Study guide: what an aminopeptidase surface asks of an antibody

The target is an aminopeptidase from Gammaproteobacteria, and the sequence shown may be only one domain of it. The binder is an antibody Fv, a heavy and a light variable domain.

Target sequence: MGVSQPAKFGEDWSDERVRGYLDRQPPAGDNADFHVLYTAYKHMRADDFARFLGYFLEAGRDIEARNADGQRLRDVIASHPQSAAFVQLLDDTAA

Starting design: VH: QVQLQQSGPELVKPGVSVKISCKASGYTFTDYAMYWVKQRPGQGLEWIGWIPPANGDTKYNEKFKGKATLTADTSSSTASMQLSSLTSEDSAVYFCARGEGAAMSYWGQGTSVTVSS VL: DIVLTQSPASLAVSLGQRATISCRASESVTFSDFILMNWYQQKPGQPPKLLIYRASDLQSGIPARFSGSGSRTDFTLTINPVEADDVATYYCQQYRKHPYTFGSGTKLEIK

Predicted structure:
Amino acid sequence: MGVSQPAKFGEDWSDERVRGYLDRQPPAGDNADFHVLYTAYKHMRADDFARFLGYFLEAGRDIEARNADGQRLRDVIASHPQSAAFVQLLDDTAA
Amino acid sequence: QVQLQQSGPELVKPGVSVKISCKASGYTFTDYAMYWVKQRPGQGLEWIGWIPPANGDTKYNEKFKGKATLTADTSSSTASMQLSSLTSEDSAVYFCARGEGAAMSYWGQGTSVTVSS
Amino acid sequence: DIVLTQSPASLAVSLGQRATISCRASESVTFSDFILMNWYQQKPGQPPKLLIYRASDLQSGIPARFSGSGSRTDFTLTINPVEADDVATYYCQQYRKHPYTFGSGTKLEIK
């Protein structure tokens, strides 16, 4: 199939799109703040995630939120490939 | 018109518990977190904690863990705070406040709790 | 916990003059371009009322004679000109980190 338009690779997300991740609903029993952090991590580039973290703090959300295993997002992603920029952002948010 | 109506004043003896209610109206109760704040006479404001009514993922100031228990009843649009094992240090005015994010833009009228020794 | 120290603890200001209230944080309350500081007014016998959010943004319905500035650790609330209706205690509040904390308060009086 010929691509009539190139993919919009590398395009920065709008403020509305980034902020909208605060509204992602967790599965039953999951911590809401952990869920939105993890969902944003999975879908965003580091630059967009940095902006998301600012909105996250403005919304009163808890950067130290833990999943059912007692882990923060920082703990979960520390071993993920290519997570270094996100780990630094989480550390800067918590500092 | 957003309104937060708190229960009336309490005069109690040391060692009992009280429950303060905060009835919300004029907005969708489950869309906003409810904050609780303590003010002792002649002193400043202390953040007790907050509760998002939809899921109950309550967060407490560590100073108030074991003292305060926050709950929310979505069927009656009422947030409540129970204060246990009261002492004279618990005598204060207690406020509920609705967050616009972390900005507490709507406040209840306050509930005075007096613990007489 | 982030400690917010306000100065002065009280001040008396003539009608029509400028009042300046300072709040200093024990650690930065800024993240990137986000400045996570609010100001509240509490009139005698009333609950607190939000004046300023994000250090400098005026809440809806608050008169423009209130203004806020600052970043990182040093913040200022300015009331200019002071009116009789401004007799109150003013509190800064940070939301950079849990637990949220309030400043020690500044009582404004008319002399």

The site centres on a target helix running through L53, G54, L57 and E58, and the loop after it, G60 to D62. N31 and A32 flank it on one side, and the chain end, D92 to A95, on the other. It mixes greasy patches with acidic residues, chiefly E58 and D62. Both the structures and the effects on binding described here are computed; nothing has been measured.

Binder residues carry the prefix H: (heavy chain) or L: (light chain); residues without a prefix belong to the target. Numbers run sequentially along each chain. Each trial edits the incumbent, the best design so far, which at first is the starting design.

1. What happens when H:D57->G/L:F34->Y/L:R54->G strips two charged side chains and adds a hydroxyl to a third residue? The edit is predicted to bind much more weakly, so the incumbent stays. In CDR-H2, H:D57 packs on N31 and its side chain hydrogen-bonds to the backbone of A32; glycine keeps only a faint touch on N31. In CDR-L2, L:R54 forms a salt bridge with E58, and glycine has no side chain to replace it. L:Y34, in CDR-L1, still packs on G54, Y55 and E58 and adds a hydrogen bond to the backbone of R51. The lost polar contacts probably outweigh that one, though the trial cannot divide the blame.

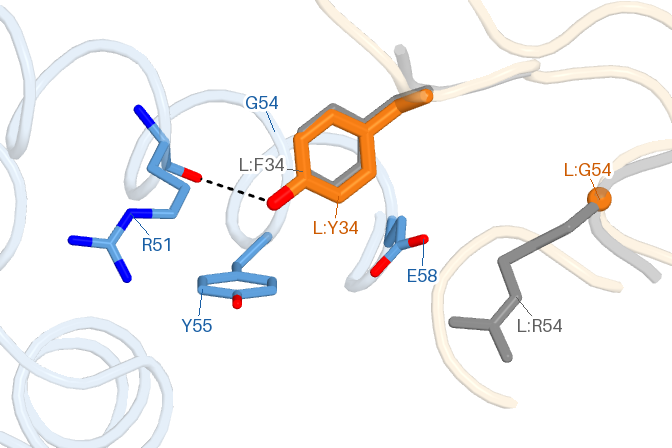
Close-up of L:F34->Y and L:R54->G with target residues R51, G54, Y55 and E58; the old side chains are gray, the new ones orange and the target blue. Each close-up shows one of several predicted models, with close polar atoms joined by dashes; the text goes by what most predictions agree on, which may be fewer bonds.

2. Can the light chain take L:F34->Y/L:Y95->W, one aromatic swapped for another at two places? The modelled interaction gets far weaker, and the incumbent is kept. Before the edit, L:F34 packs on G54, Y55 and E58, while L:Y95 in CDR-L3 packs on E58. Afterwards the model settles on no reliable placement, so no new contacts can be read. Both residues stay aromatic; the larger tryptophan may crowd E58, but the contacts don't settle it.

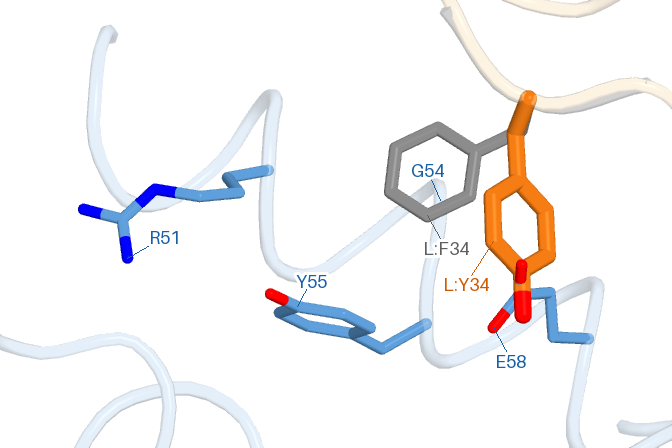
L:F34->Y laid onto the earlier design's pose, near target residues R51, G54, Y55 and E58.

3. What if two light-chain aromatics become small and polar, as in L:F31->N/L:Y95->T? This is expected to hurt binding, and the incumbent holds. L:F31, in CDR-L1, packs across L53, G54, L57, D92 and T93. Asparagine instead packs on L89 and hydrogen-bonds to D92, in a shifted pose, while L:T95 loses the contact with E58. A small polar side chain probably cannot cover the greasy surface that phenylalanine did, but the two changes arrive together.

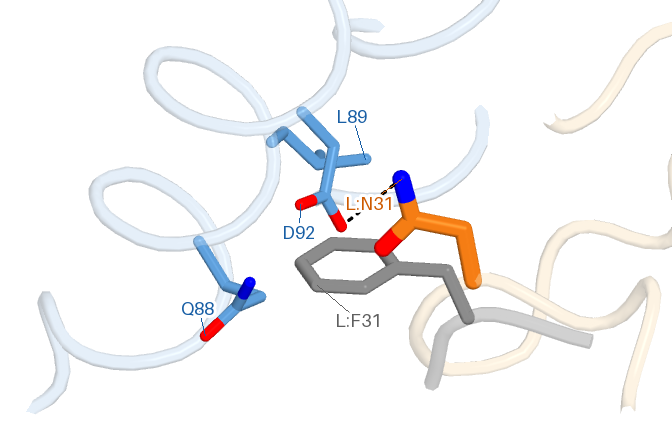
L:F31->N with the old binder laid onto the new pose, near target residues Q88, L89 and D92.

4. How does the site respond to H:D57->Y/L:Y95->D/L:R96->S? With a large predicted loss; the incumbent is unchanged. The edit replaces the aspartate that reaches N31 and A32, the tyrosine on E58, and L:R96, a CDR-L3 arginine whose side chain hydrogen-bonds to the backbone of D92 and T93. No dependable pose emerges for the variant. One plausible factor is that L:D95 would bring a negative charge towards the negative E58.

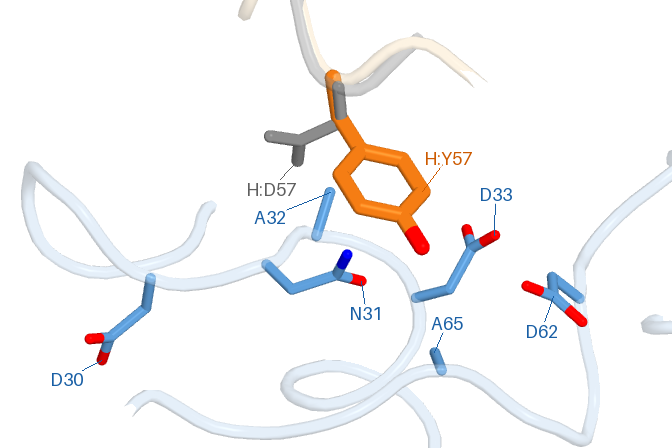
H:D57->Y laid onto the earlier design's pose, near target residues D30, N31, A32, D33, D62 and A65.

5. H:G101 sits in CDR-H3, only grazing E58, A59 and G60. Does H:G101->E make better use of the spot? The edit is predicted to bind more weakly, and the incumbent remains. The glutamate does gain a salt bridge with R19, but it also lies near the like-charged E58. Elsewhere, H:K59 loses its salt bridge with D62, and L:R96 no longer packs on T93. Repulsion from E58 may contribute. As the only edit, this one owns the result.

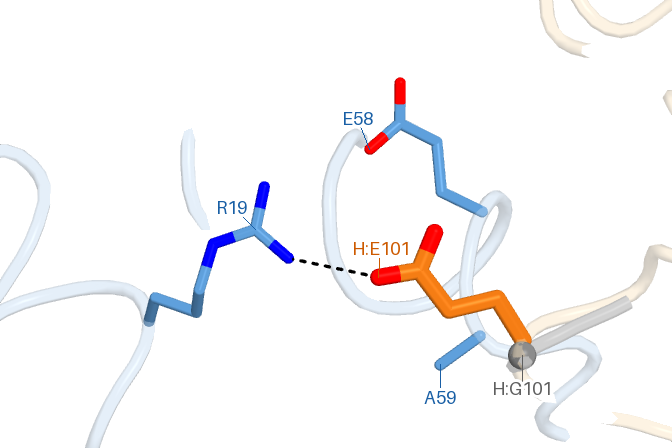
H:G101->E near target residues R19, E58 and A59.

6. Suppose L:L36->R/L:Y100->P places a charge in CDR-L1 and a proline in CDR-L3. Is that tolerated? The modelled interaction becomes much weaker, and the incumbent stands. L:L36 packs on L57 and E58, and the side chain of L:Y100 hydrogen-bonds to the backbone of G60. The variant has no trustworthy pose. Proline's side chain cannot form a hydrogen bond, which may be part of the cost; the arginine's share is unknown.

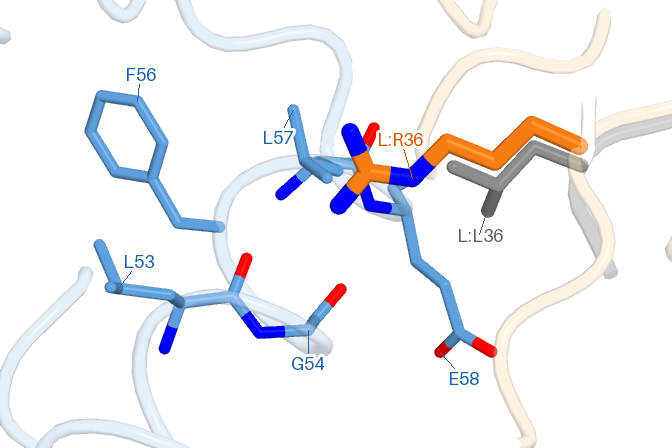
L:L36->R laid onto the earlier design's pose, near target residues L53, G54, F56, L57 and E58.

7. What does L:F34->E/L:Y100->W do, with an acid replacing one aromatic and a larger aromatic replacing another? It is expected to hurt badly, and the incumbent survives. L:F34 normally rests against G54, Y55 and E58, and L:Y100 bonds to the G60 backbone. Again the model gives no firm placement. Glutamate beside E58 would set two negative charges together, a likely problem, though tryptophan's effect is not separated.

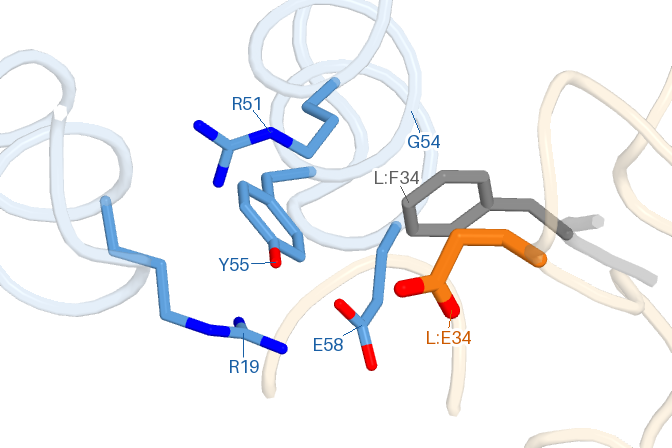
L:F34->E near target residues R19, R51, G54, Y55 and E58.

8. L:Y95->R/L:K97->W moves a positive charge within CDR-L3, from position 97 to position 95. Does the site accept the exchange? No: a large loss is predicted, and the incumbent keeps its place. L:K97 packs on A95, and its side chain hydrogen-bonds to that residue's backbone; L:Y95 packs on E58. The new pose is too uncertain to read. Arginine near E58 looks favourable on charge alone, so the old contacts do not fully explain the result.

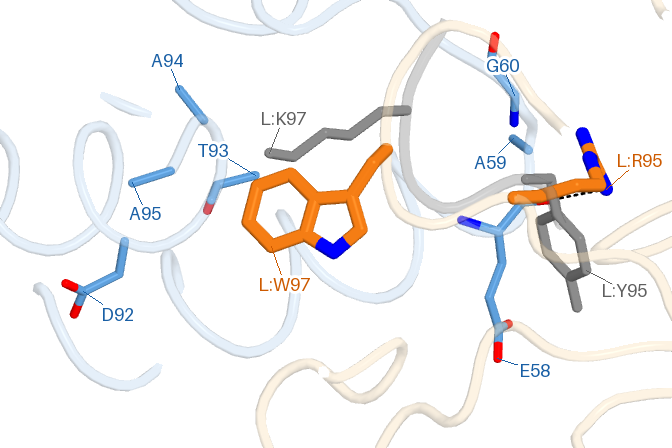
L:K97->W and L:Y95->R near target residues E58, A59, G60, D92, T93, A94 and A95.

9. Are gentler-looking changes safer, as in H:D57->E/L:F34->Y/L:K97->I? The trio is predicted to bind far more weakly, and the incumbent is retained. H:D57 keeps its charge but gains length, L:F34 gains a hydroxyl, and L:K97 loses its charge. No reliable pose shows where they end up. Isoleucine cannot make the side-chain hydrogen bond that lysine makes to A95, a possible factor among three changes.

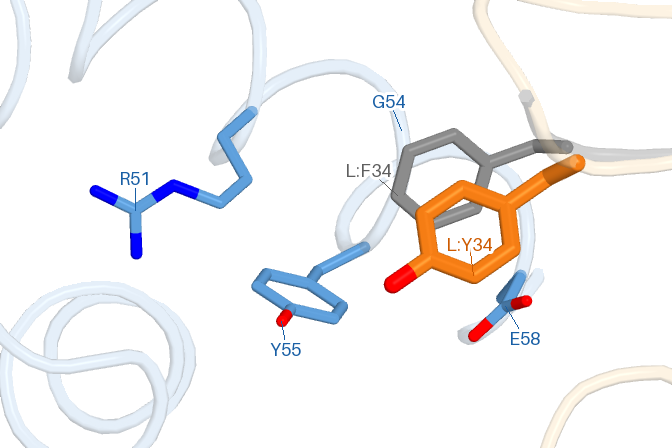
L:F34->Y laid onto the earlier design's pose, near target residues R51, G54, Y55 and E58.

10. L:S32, in CDR-L1, has no steady contact with the target. What does L:S32->I change? The modelled interaction gets stronger, and this design becomes the incumbent. Isoleucine now packs on A50. A larger, greasy side chain probably suits that small nonpolar neighbour better than serine does, and because the edit stands alone, the gain is its own.

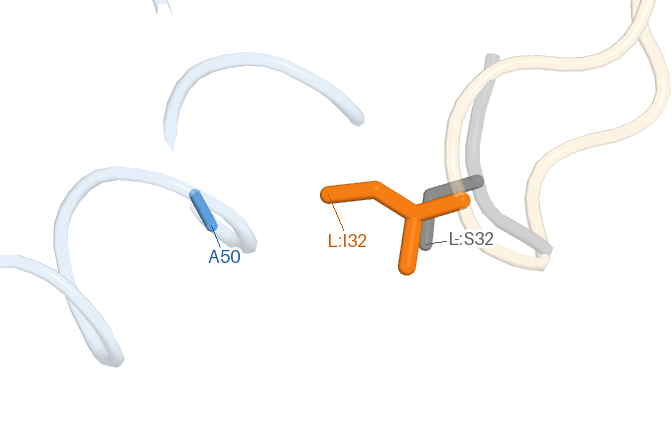
L:S32->I near target residue A50.

11. With L:I32 in place, what follows from H:W50->F/H:G101->P/L:R96->H? A steep predicted loss, leaving the incumbent as it was. H:W50, in CDR-H2, and H:G101 touch the target only lightly, whereas L:R96 packs on T93 and hydrogen-bonds to the backbone of D92 and T93. The variant's pose is unreliable. Histidine is shorter than arginine and may not keep those bonds, but the three effects cannot be separated.

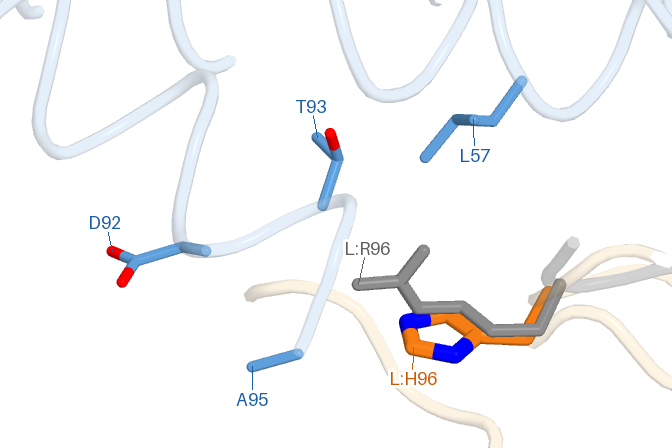
L:R96->H near target residues L57, D92, T93 and A95.

12. How does H:A33->T/L:K97->R/L:H98->F fare, with one change in CDR-H1 and two in CDR-L3? It brings a predicted gain and becomes the incumbent. L:R97 still packs on A95, and its side chain now bonds to the backbone of D92 instead of A95. L:F98 extends packing from D62 to I63 and E64, and H:W50 now packs on G60, R61 and D62. Some contacts go, including L:Y95 on E58. The broader aromatic packing may help; H:T33 touches nothing steadily, and no single edit earns the credit.

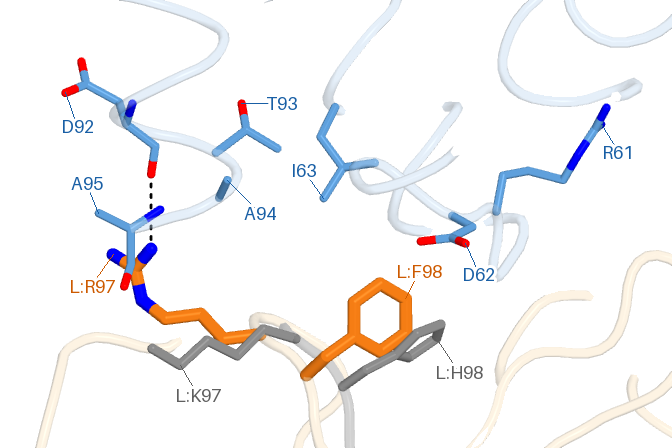
L:H98->F and L:K97->R near target residues R61, D62, I63, D92, T93, A94 and A95.

13. Glutamate has been tried at H:101. What about lysine, in H:G101->K/L:R96->A? This pair is predicted to bind more weakly, so the incumbent stays put. H:K101 packs on A59 but comes close to the like-charged R19. L:A96 merely grazes L57 and T93, having lost arginine's bonds to the D92 and T93 backbone. New packing by L:Y95 on E58 and L:R97 on A94 does not make up the difference. Alanine's inability to replace those bonds is a likely cause, though not an isolated one.

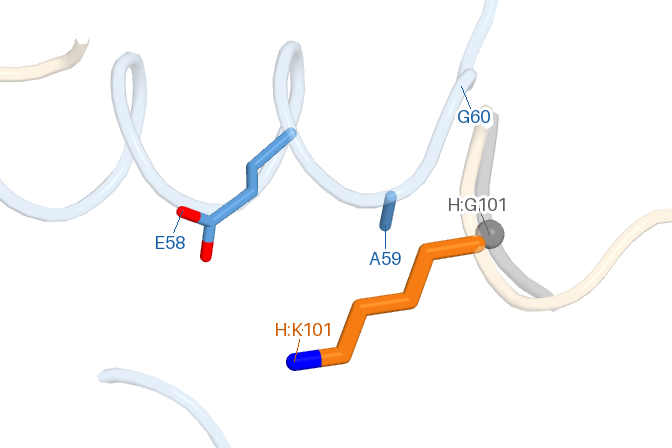
H:G101->K near target residues E58, A59 and G60.

14. H:D31 and H:P52 make no steady target contact. What does H:D31->K/H:P52->K do? It is expected to help, and it replaces the incumbent. H:K52, in CDR-H2, forms a salt bridge with D33, despite lying near the like-charged R61. H:W50 trades its packing for a side-chain hydrogen bond to the backbone of G60, while L:F31 regains D92 and L:Y95 regains E58. Opposite charges at H:K52 and D33 offer a plausible reason. H:K31, in CDR-H1, still has no steady contact, so its share is unknown.

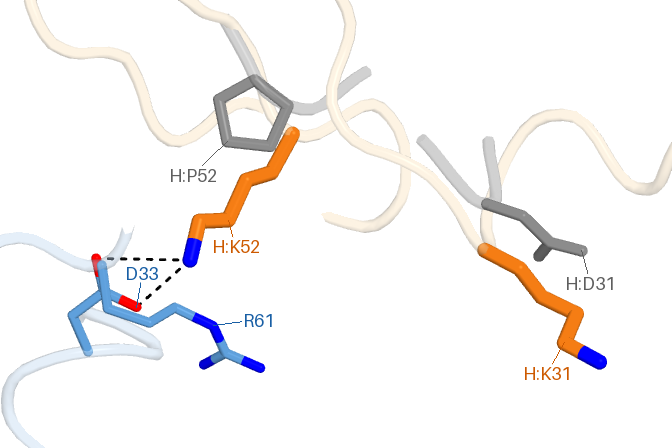
H:P52->K and H:D31->K near target residues D33 and R61.

15. Does H:A54->E/H:N55->T/L:F98->K add anything further? The modelled interaction weakens, and the incumbent is left in place. H:E54 only brushes Q25, and H:T55 only A32. L:K98 hydrogen-bonds to the backbone of G60 and R61 but gives up phenylalanine's packing on R61 and D62. H:W50 packing on D62 and an L:Y100 bond to G60 do not compensate. Losing the aromatic surface may matter most, but the bundle leaves that open.

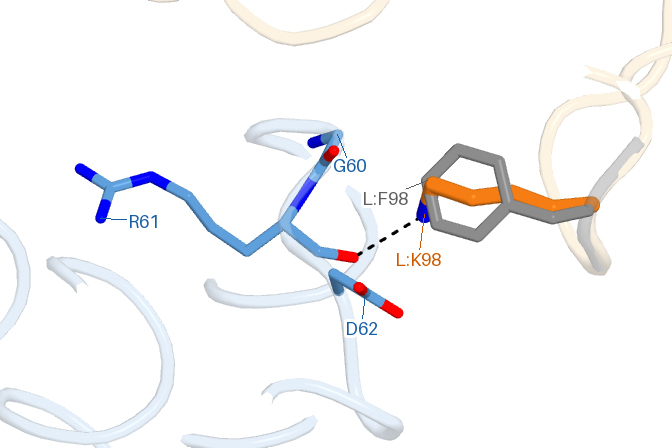
L:F98->K near target residues G60, R61 and D62.

The overall best is therefore the design from trial 14, carrying L:S32->I, H:A33->T/L:K97->R/L:H98->F and H:D31->K/H:P52->K. It is predicted to bind far more tightly than the starting design.

Final design: VH: QVQLQQSGPELVKPGVSVKISCKASGYTFTKYTMYWVKQRPGQGLEWIGWIKPANGDTKYNEKFKGKATLTADTSSSTASMQLSSLTSEDSAVYFCARGEGAAMSYWGQGTSVTVSS VL: DIVLTQSPASLAVSLGQRATISCRASESVTFIDFILMNWYQQKPGQPPKLLIYRASDLQSGIPARFSGSGSRTDFTLTINPVEADDVATYYCQQYRRFPYTFGSGTKLEIK

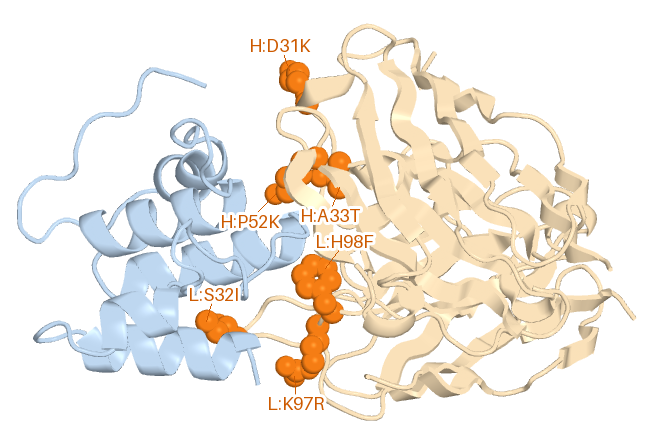
The whole final complex, with the target pale blue, the binder pale orange, and the side chains that differ from the start as orange spheres.

What does this target want from a binder? Along the helix, the predictions favor aromatic or greasy side chains: phenylalanine at L:31 and L:34, leucine at L:36, tyrosine at L:95. Every replacement tried there lost, though always in company. Isoleucine at L:32, packed on A50, is the one gain that a single edit proves within the model.

Around the helix, they favor matched charge and hydrogen bonds. H:D57 serves N31 and A32, L:R54 pairs with E58, and L:R96 holds the backbone of D92 and T93; all changes to these lost, again in bundles. H:K59 pairs with D62 but was never edited. Lysine at H:52, facing D33, and arginine at L:97, by the chain end, both arrived in winning bundles. So did phenylalanine at L:98, where lysine later appeared in a losing one.

What do the predictions advise against? Chiefly, filling H:101: glutamate lost there alone, and lysine and proline lost in bundles, so glycine is the safer choice. They also give reason for caution about adding negative charge near E58, or trading the L:96 arginine for something shorter.